Mutating a minibinder against a PaaI family thioesterase

The binder covers a surface near the N-terminus of a PaaI family thioesterase from Pseudomonadota. A short helix and a proline-rich loop make up most of this patch, which mixes hydrophobic side chains with charged ones. The structures and binding effects described here all come from model predictions, and experiments might show something different.

Target sequence: MAFSGLDLANAIKARKNPLPLPPWVEHMRVHEENLVHTVEPGRIGSTWMPGKQFSLPDGYVQGGLLTALADGGQWLTIATTLDALEAWVTLDLHIRFVRPIKAGEQVEIESRVLNRSKTSAILETTFTRADGKLAAKVTGGWSKSETRNVVALQPE

Starting binder sequence: NNEEKLAELLSELIILLKFLNYLIEQLKKSPGNPKLEKQYIKYIKKAIKAIDETIKEIEEVVEKIKKQ

Folding the sequences together gives this model.
Amino acid sequence: MAFSGLDLANAIKARKNPLPLPPWVEHMRVHEENLVHTVEPGRIGSTWMPGKQFSLPDGYVQGGLLTALADGGQWLTIATTLDALEAWVTLDLHIRFVRPIKAGEQVEIESRVLNRSKTSAILETTFTRADGKLAAKVTGGWSKSETRNVVALQPE
Amino acid sequence: NNEEKLAELLSELIILLKFLNYLIEQLKKSPGNPKLEKQYIKYIKKAIKAIDETIKEIEEVVEKIKKQ
């Protein structure tokens, strides 16, 4: 029985991934607030309830922090297309901010593979507010790494 | 319903067993690196604990199915 990237994503959805969390995920409590509910090859959906640790003093989520969530979500989404775990690294993330997100209000996050070859991938992540309106979109470019350890790269 | 929950738990157990095997294979690839070996042994222990907890959940659901 081989362990696939889809298996990893399903373990995360079930809250049963025994690998350690990246320290920043643990400190920011991402794993407590961003809950995966949909796992399909090339698509991950989650519901995020951002806490105050993500917000500016006026209660709005700091826009740059969305990029970090998209980075982790896109990595996992690439993994769902792999028969075995492989090391993939971020080349770029481009974010467009459309509407503000308020801490304490629910956000739907969806990542999907737009295109993948053996060594490269293009992904998209959307952040959608509880009112159904788009808050942000992240386009990501990714490359397979021949030198990085896949376990060291596993995000939440 | 209990039958759907049982199917979910069985699928999760299979994933955890595959994960345990993956971790054991990674441990085999790390001789001569005691720090990495310690890390994989720690992960294996966590996986075994998750497996045990999932088996207990299965036992509980099976008891509920018996009582239907």

The 68-residue binder meets the target with two helices. On the first, Glu12 forms a salt bridge with target Lys16, and Lys18 forms one with target Asp7. Ile15 also rests on that aspartate, while Phe19 and Tyr22 both touch target Phe3. On the second helix, Tyr43 and Ala47 lie against target Pro20 and Pro18, respectively, and Thr54 and Glu57 make polar contacts with target Lys16. Each mutant is built on the running best, initially this design, and compared with it.

K18N is predicted to be strongly deleterious. On the binder's first helix, Lys18 lies against target Met1 and Phe3 while pairing with target Asp7. With asparagine, the binder has no reliable pose. The shorter, uncharged side chain probably replaces neither the lysine's nonpolar stem nor its positive tip.

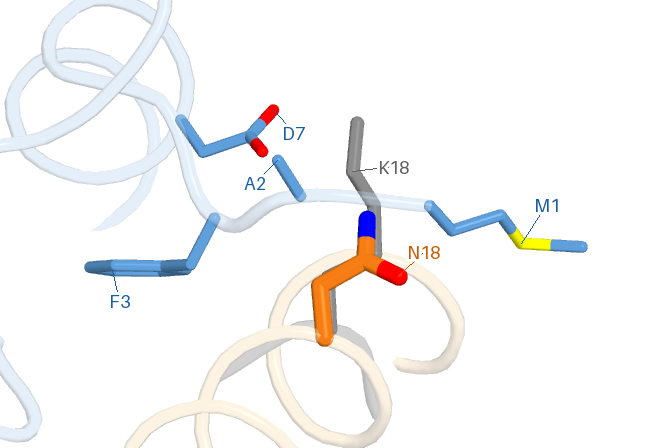
K18N beside target Met1, Phe3 and Asp7, with the old side chain in gray, the new one in orange and target residues in blue. Only one of the repeated predictions is pictured each time, with dashes for its possible hydrogen bonds; the text counts only contacts that most of the models share.

K46E gives a poorer predicted binder. Lys46, on the binder's second helix, only grazes target Pro18, and glutamate keeps no lasting contact. The hydrogen bond from binder Thr54 to target Lys16 also disappears, suggesting that a change at the edge can disturb contacts farther along the helix.

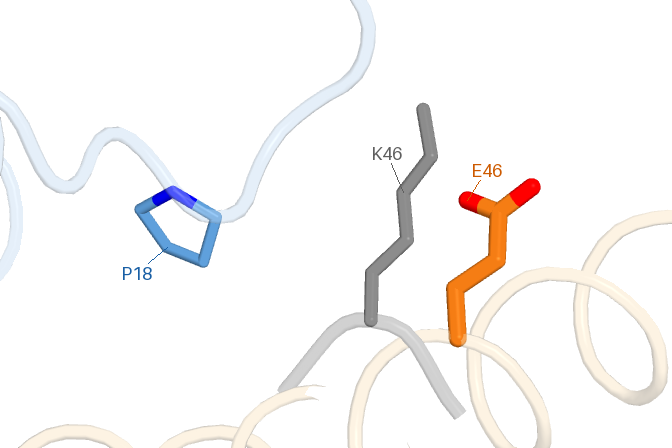
K46E near target Pro18.

The K18F mutant is predicted to bind much more weakly, and it has no dependable pose. A phenyl ring could in principle lie against target Met1 and Phe3, but it cannot form a salt bridge with target Asp7. Hydrophobic surface alone appears insufficient here.

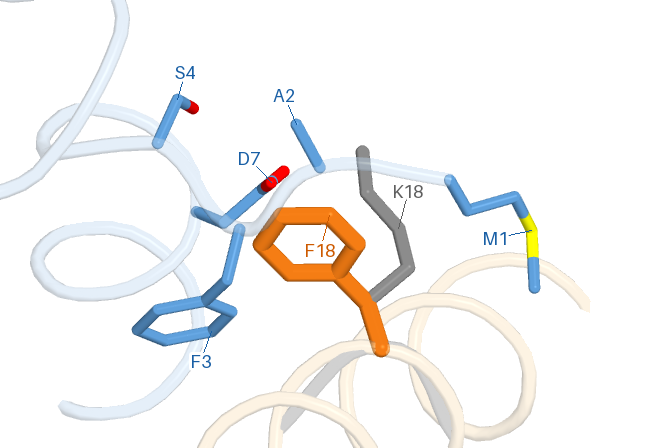
K18F laid onto the earlier design's pose, near target Met1, Phe3 and Asp7.

L16K makes a far poorer predicted binder. Leu16, on the binder's first helix, lightly touches target Lys16, whereas the new lysine makes no steady contact. Binder Thr54 and Glu57 lose their bonds to the target lysine, and binder Glu12 leaves target Ala14. Repulsion between the two positive charges is a plausible cause.

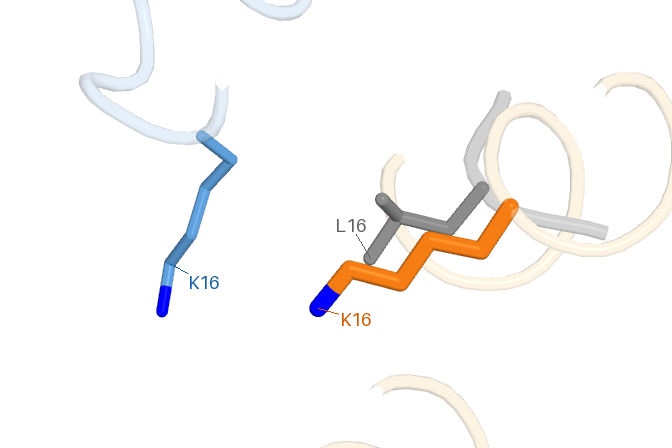
L16K next to target Lys16.

L17F is predicted to be beneficial and becomes the running best. Neither side chain at this first-helix position makes sustained contact with the target. Elsewhere, binder Phe19 gains target Leu8, while binder Glu12 stops packing against target Lys16. Any effect is presumably indirect, perhaps through how the binder's helices sit together.

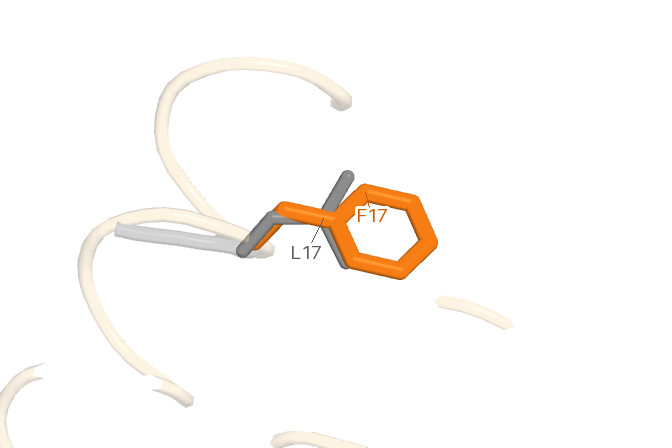
L17F, with no target residue close enough to be drawn.

With Y43F, the binder is predicted to bind more weakly. Both rings rest on target Leu19 and Pro20 from the second helix. The tyrosine hydroxyl seems to matter, but the contacts do not reveal why.

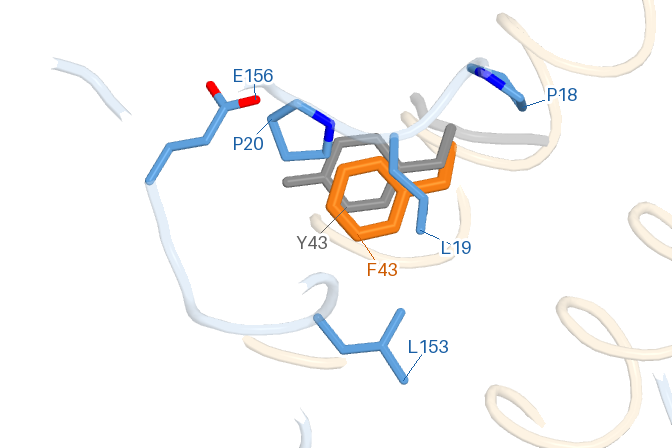
Y43F against target Leu19 and Pro20.

F19M is predicted to be neutral, so the running best keeps its phenylalanine. From the first helix, this ring reaches target Phe3, Leu8, Ala11, Asn17, Pro18 and Leu19. Methionine retains only Phe3 and Pro18, but binder Leu23 picks up target Leu19 and binder Glu12 packs against target Lys16 again. A flexible hydrophobic side chain may suffice when its neighbors compensate.

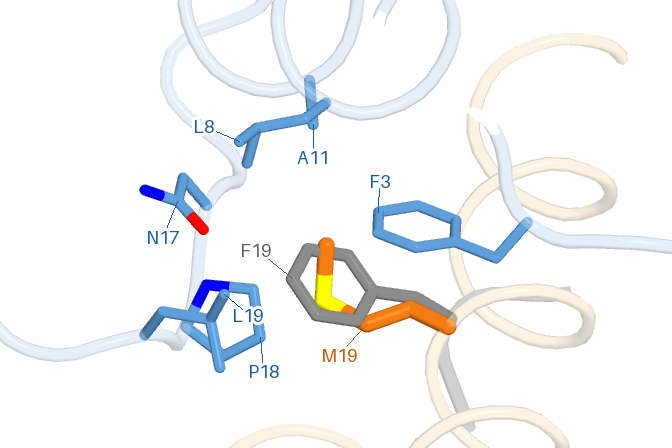
F19M among target Phe3, Leu8, Ala11, Pro18 and Leu19.

Y22V is predicted to be highly deleterious. Tyr22, on the binder's first helix, spans target Phe3 and Leu85. Valine keeps Phe3 and touches target Leu153 instead of Leu85, while binder Tyr43 loses target Leu19. The small, branched side chain probably cannot fill the space the ring occupies.

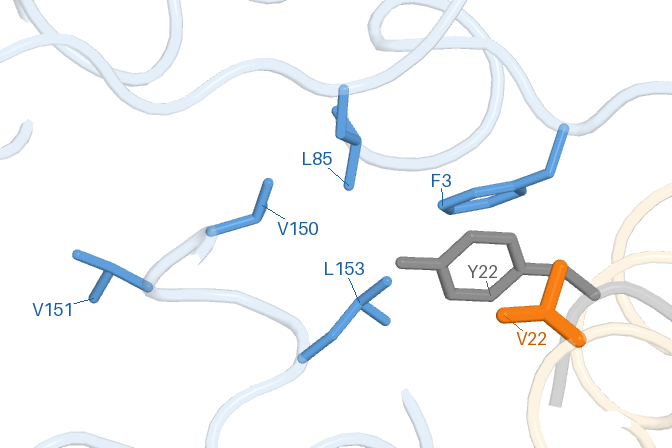
Y22V near target Phe3, Leu85 and Leu153.

The E57Q mutant is a poorer predicted binder. Glutamine resembles glutamate in shape but lacks its charge, and the salt bridge from the second helix to target Lys16 fades to a glancing contact. Binder Glu12, Leu16 and Phe19 each lose a contact too. New ones, including binder Lys35 with target Pro155 and binder Gln39 with target Glu156, apparently do not make up the loss.

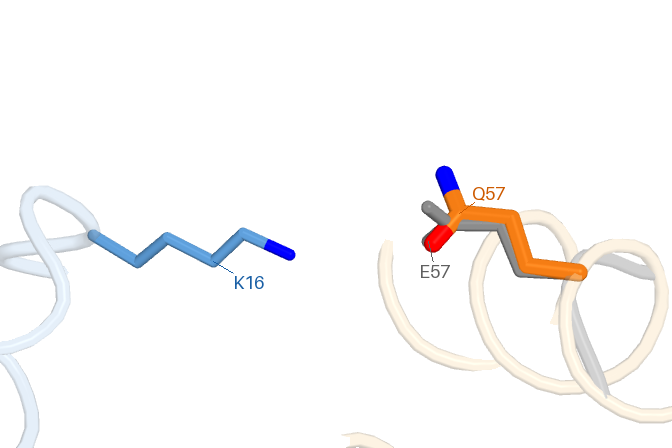
E57Q beside target Lys16, with the old binder laid onto the new pose.

A47L is predicted to bind more tightly and joins L17F in the running best. Both alanine and leucine sit against target Pro18 from the second helix. The partner is unchanged, but the larger side chain likely covers more of the proline's nonpolar ring.

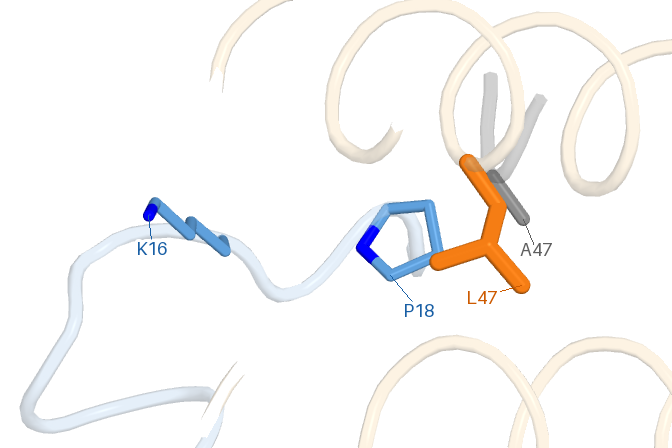
A47L near target Pro18 and Lys16.

A50I yields a better predicted binder and is carried forward as well. One helical turn from binder Leu47, Ala50 scarcely reaches target Lys16. Isoleucine packs against both that lysine and target Pro18, although binder Phe19 loses target Asn17. The added bulk probably fills a gap, using the lysine's carbon chain as a hydrophobic surface.

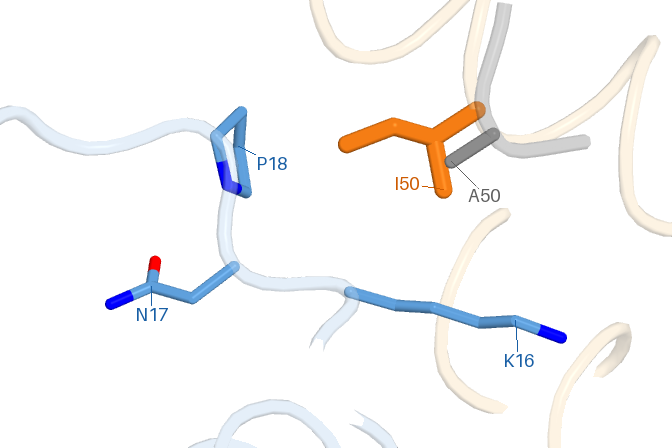
A50I alongside target Lys16, Asn17 and Pro18.

F19Q is predicted to be deleterious. Glutamine keeps target Phe3 and Pro18 and hydrogen-bonds to target Asn17, but gives up target Leu8, Ala11 and Leu19. Methionine loses those contacts too without a penalty, so the likelier problem is placing a polar amide in mostly nonpolar surroundings.

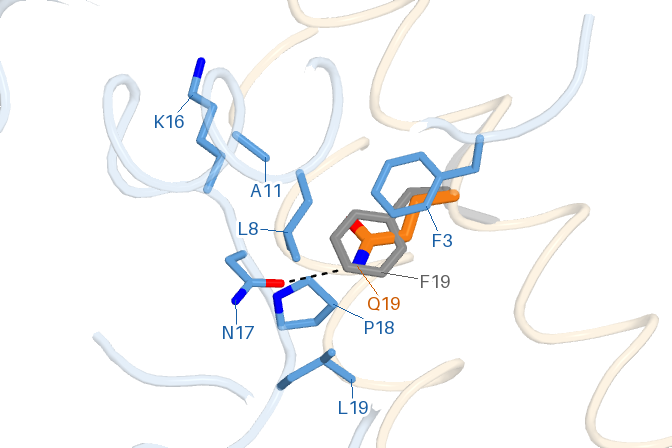
F19Q among target Phe3, Leu8, Ala11, Asn17, Pro18 and Leu19.

T54I is predicted to bind far more weakly. Isoleucine still touches target Lys16 from the second helix, but it lacks the threonine hydroxyl that hydrogen-bonds to it. The salt bridge from binder Glu12 to that lysine is also lost. Unlike binder position 50, this position seems to serve the lysine's charged tip, which needs polar partners.

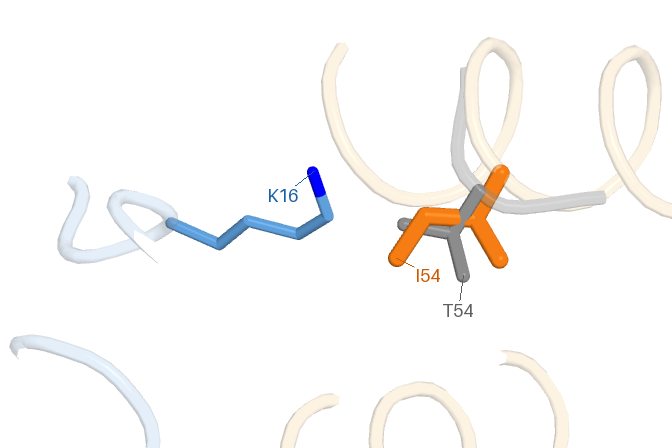
T54I beside target Lys16.

L16R produces a much poorer predicted binder. In the running best, binder Leu16 packs against target Lys16; with arginine, no convincing pose emerges. As with L16K, a positive charge replaces a nonpolar neighbor of the target lysine, which suggests the same electrostatic conflict.

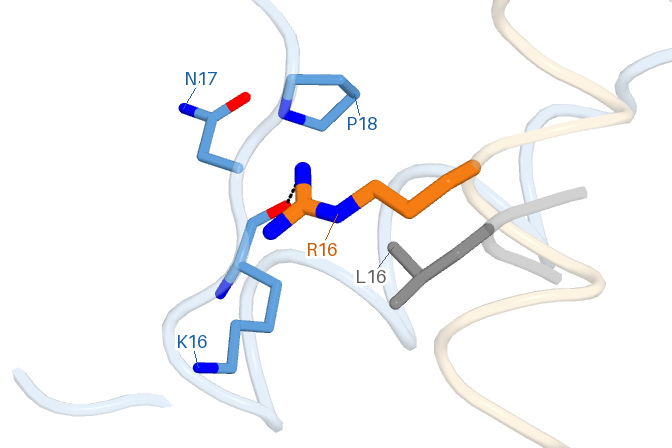
L16R near target Lys16, Asn17 and Pro18.

The K18E mutant is predicted to bind more weakly. The contacts with target Met1 and Phe3 vanish, and the salt bridge gives way to a negative charge close to target Asp7, which should repel it. Why the penalty is milder than for asparagine or phenylalanine is unclear, though those were tested on the starting design.

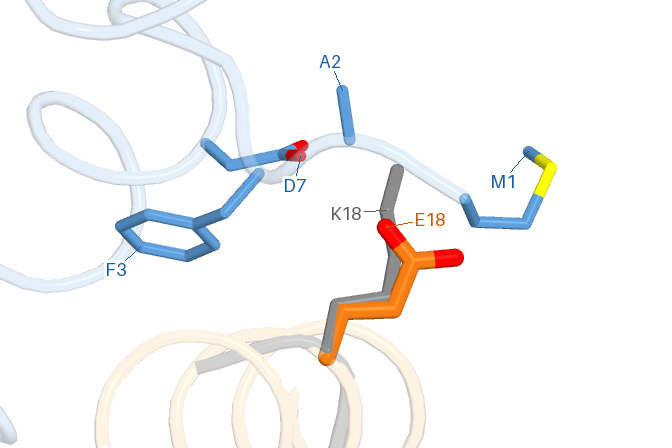
K18E near target Met1, Phe3 and Asp7.

F19Y is predicted to be neutral and is not kept. Tyrosine preserves the contacts with target Phe3, Leu8, Ala11 and Pro18, loses target Leu19, and gains packing and a hydrogen bond with target Asn17. Glutamine makes a bond to the same residue, so the retained hydrophobic ring probably explains why tyrosine fares better.

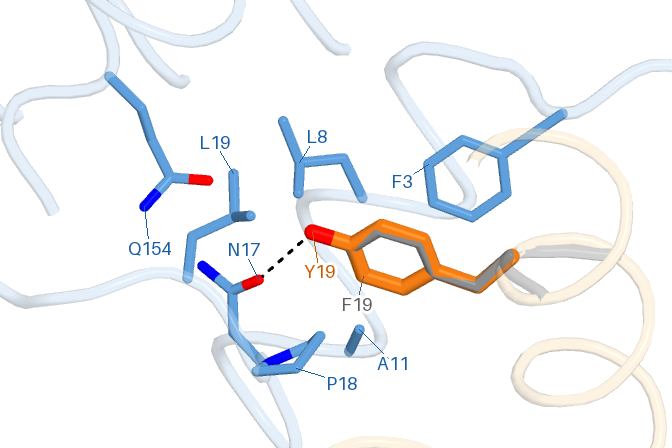
F19Y among target Phe3, Leu8, Ala11, Asn17, Pro18 and Leu19.

L47M leaves predicted binding about the same, and leucine stays. Methionine also lies on target Pro18, while binder Phe19 regains target Asn17. This spot appears to reward a nonpolar side chain larger than alanine, whether branched or not.

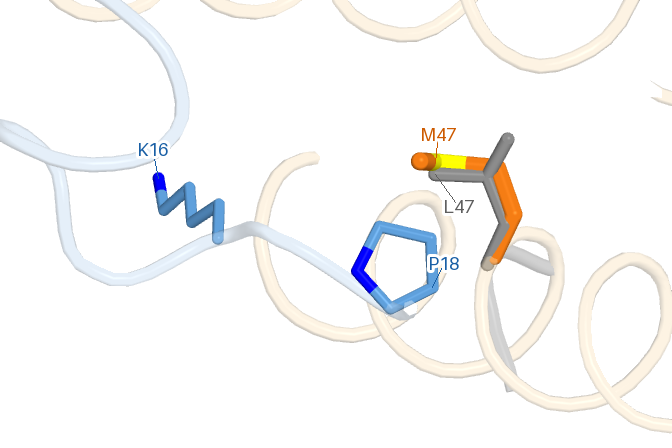
L47M near target Pro18 and Lys16.

The best design overall is L17F/A47L/A50I. It is a far better predicted binder than the starting design, and its interface is modelled with confidence.

Final binder sequence: NNEEKLAELLSELIILFKFLNYLIEQLKKSPGNPKLEKQYIKYIKKLIKIIDETIKEIEEVVEKIKKQ

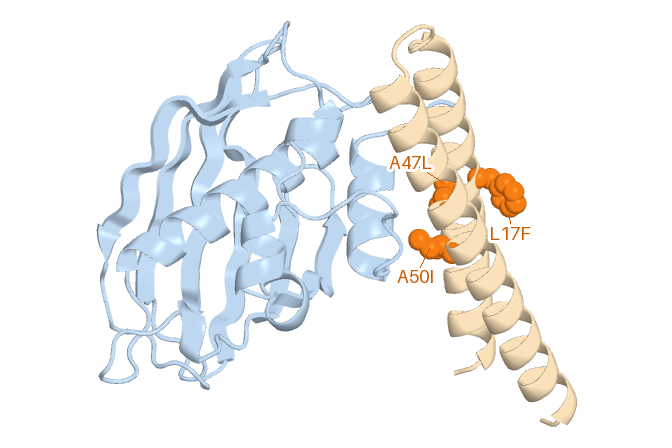
The whole final complex, with the target in pale blue, the binder in pale orange and the side chains that differ from the start as orange spheres.

The predictions favor a binder that pairs two target charges and covers the nonpolar surface around them. Target Asp7 is best met by binder Lys18, whose stem also lies on target Met1 and Phe3. Target Lys16 favors polar partners for its tip, supplied by binder Glu12, Thr54 and Glu57, and nonpolar neighbors in binder Leu16 and Ile50. Target Pro18 favors substantial hydrophobic side chains, with leucine or methionine at binder position 47 and isoleucine at 50.

Elsewhere on the binder, the predictions accept phenylalanine, tyrosine or methionine at 19, keep tyrosine at 22 and 43, and prefer phenylalanine to leucine at 17, away from the target. They disfavor a positive charge at 16, loss of the lysine at 18, glutamine at 19, a small side chain such as valine at 22, glutamate at 46, and removal of the hydroxyl at 54 or the negative charge at 57.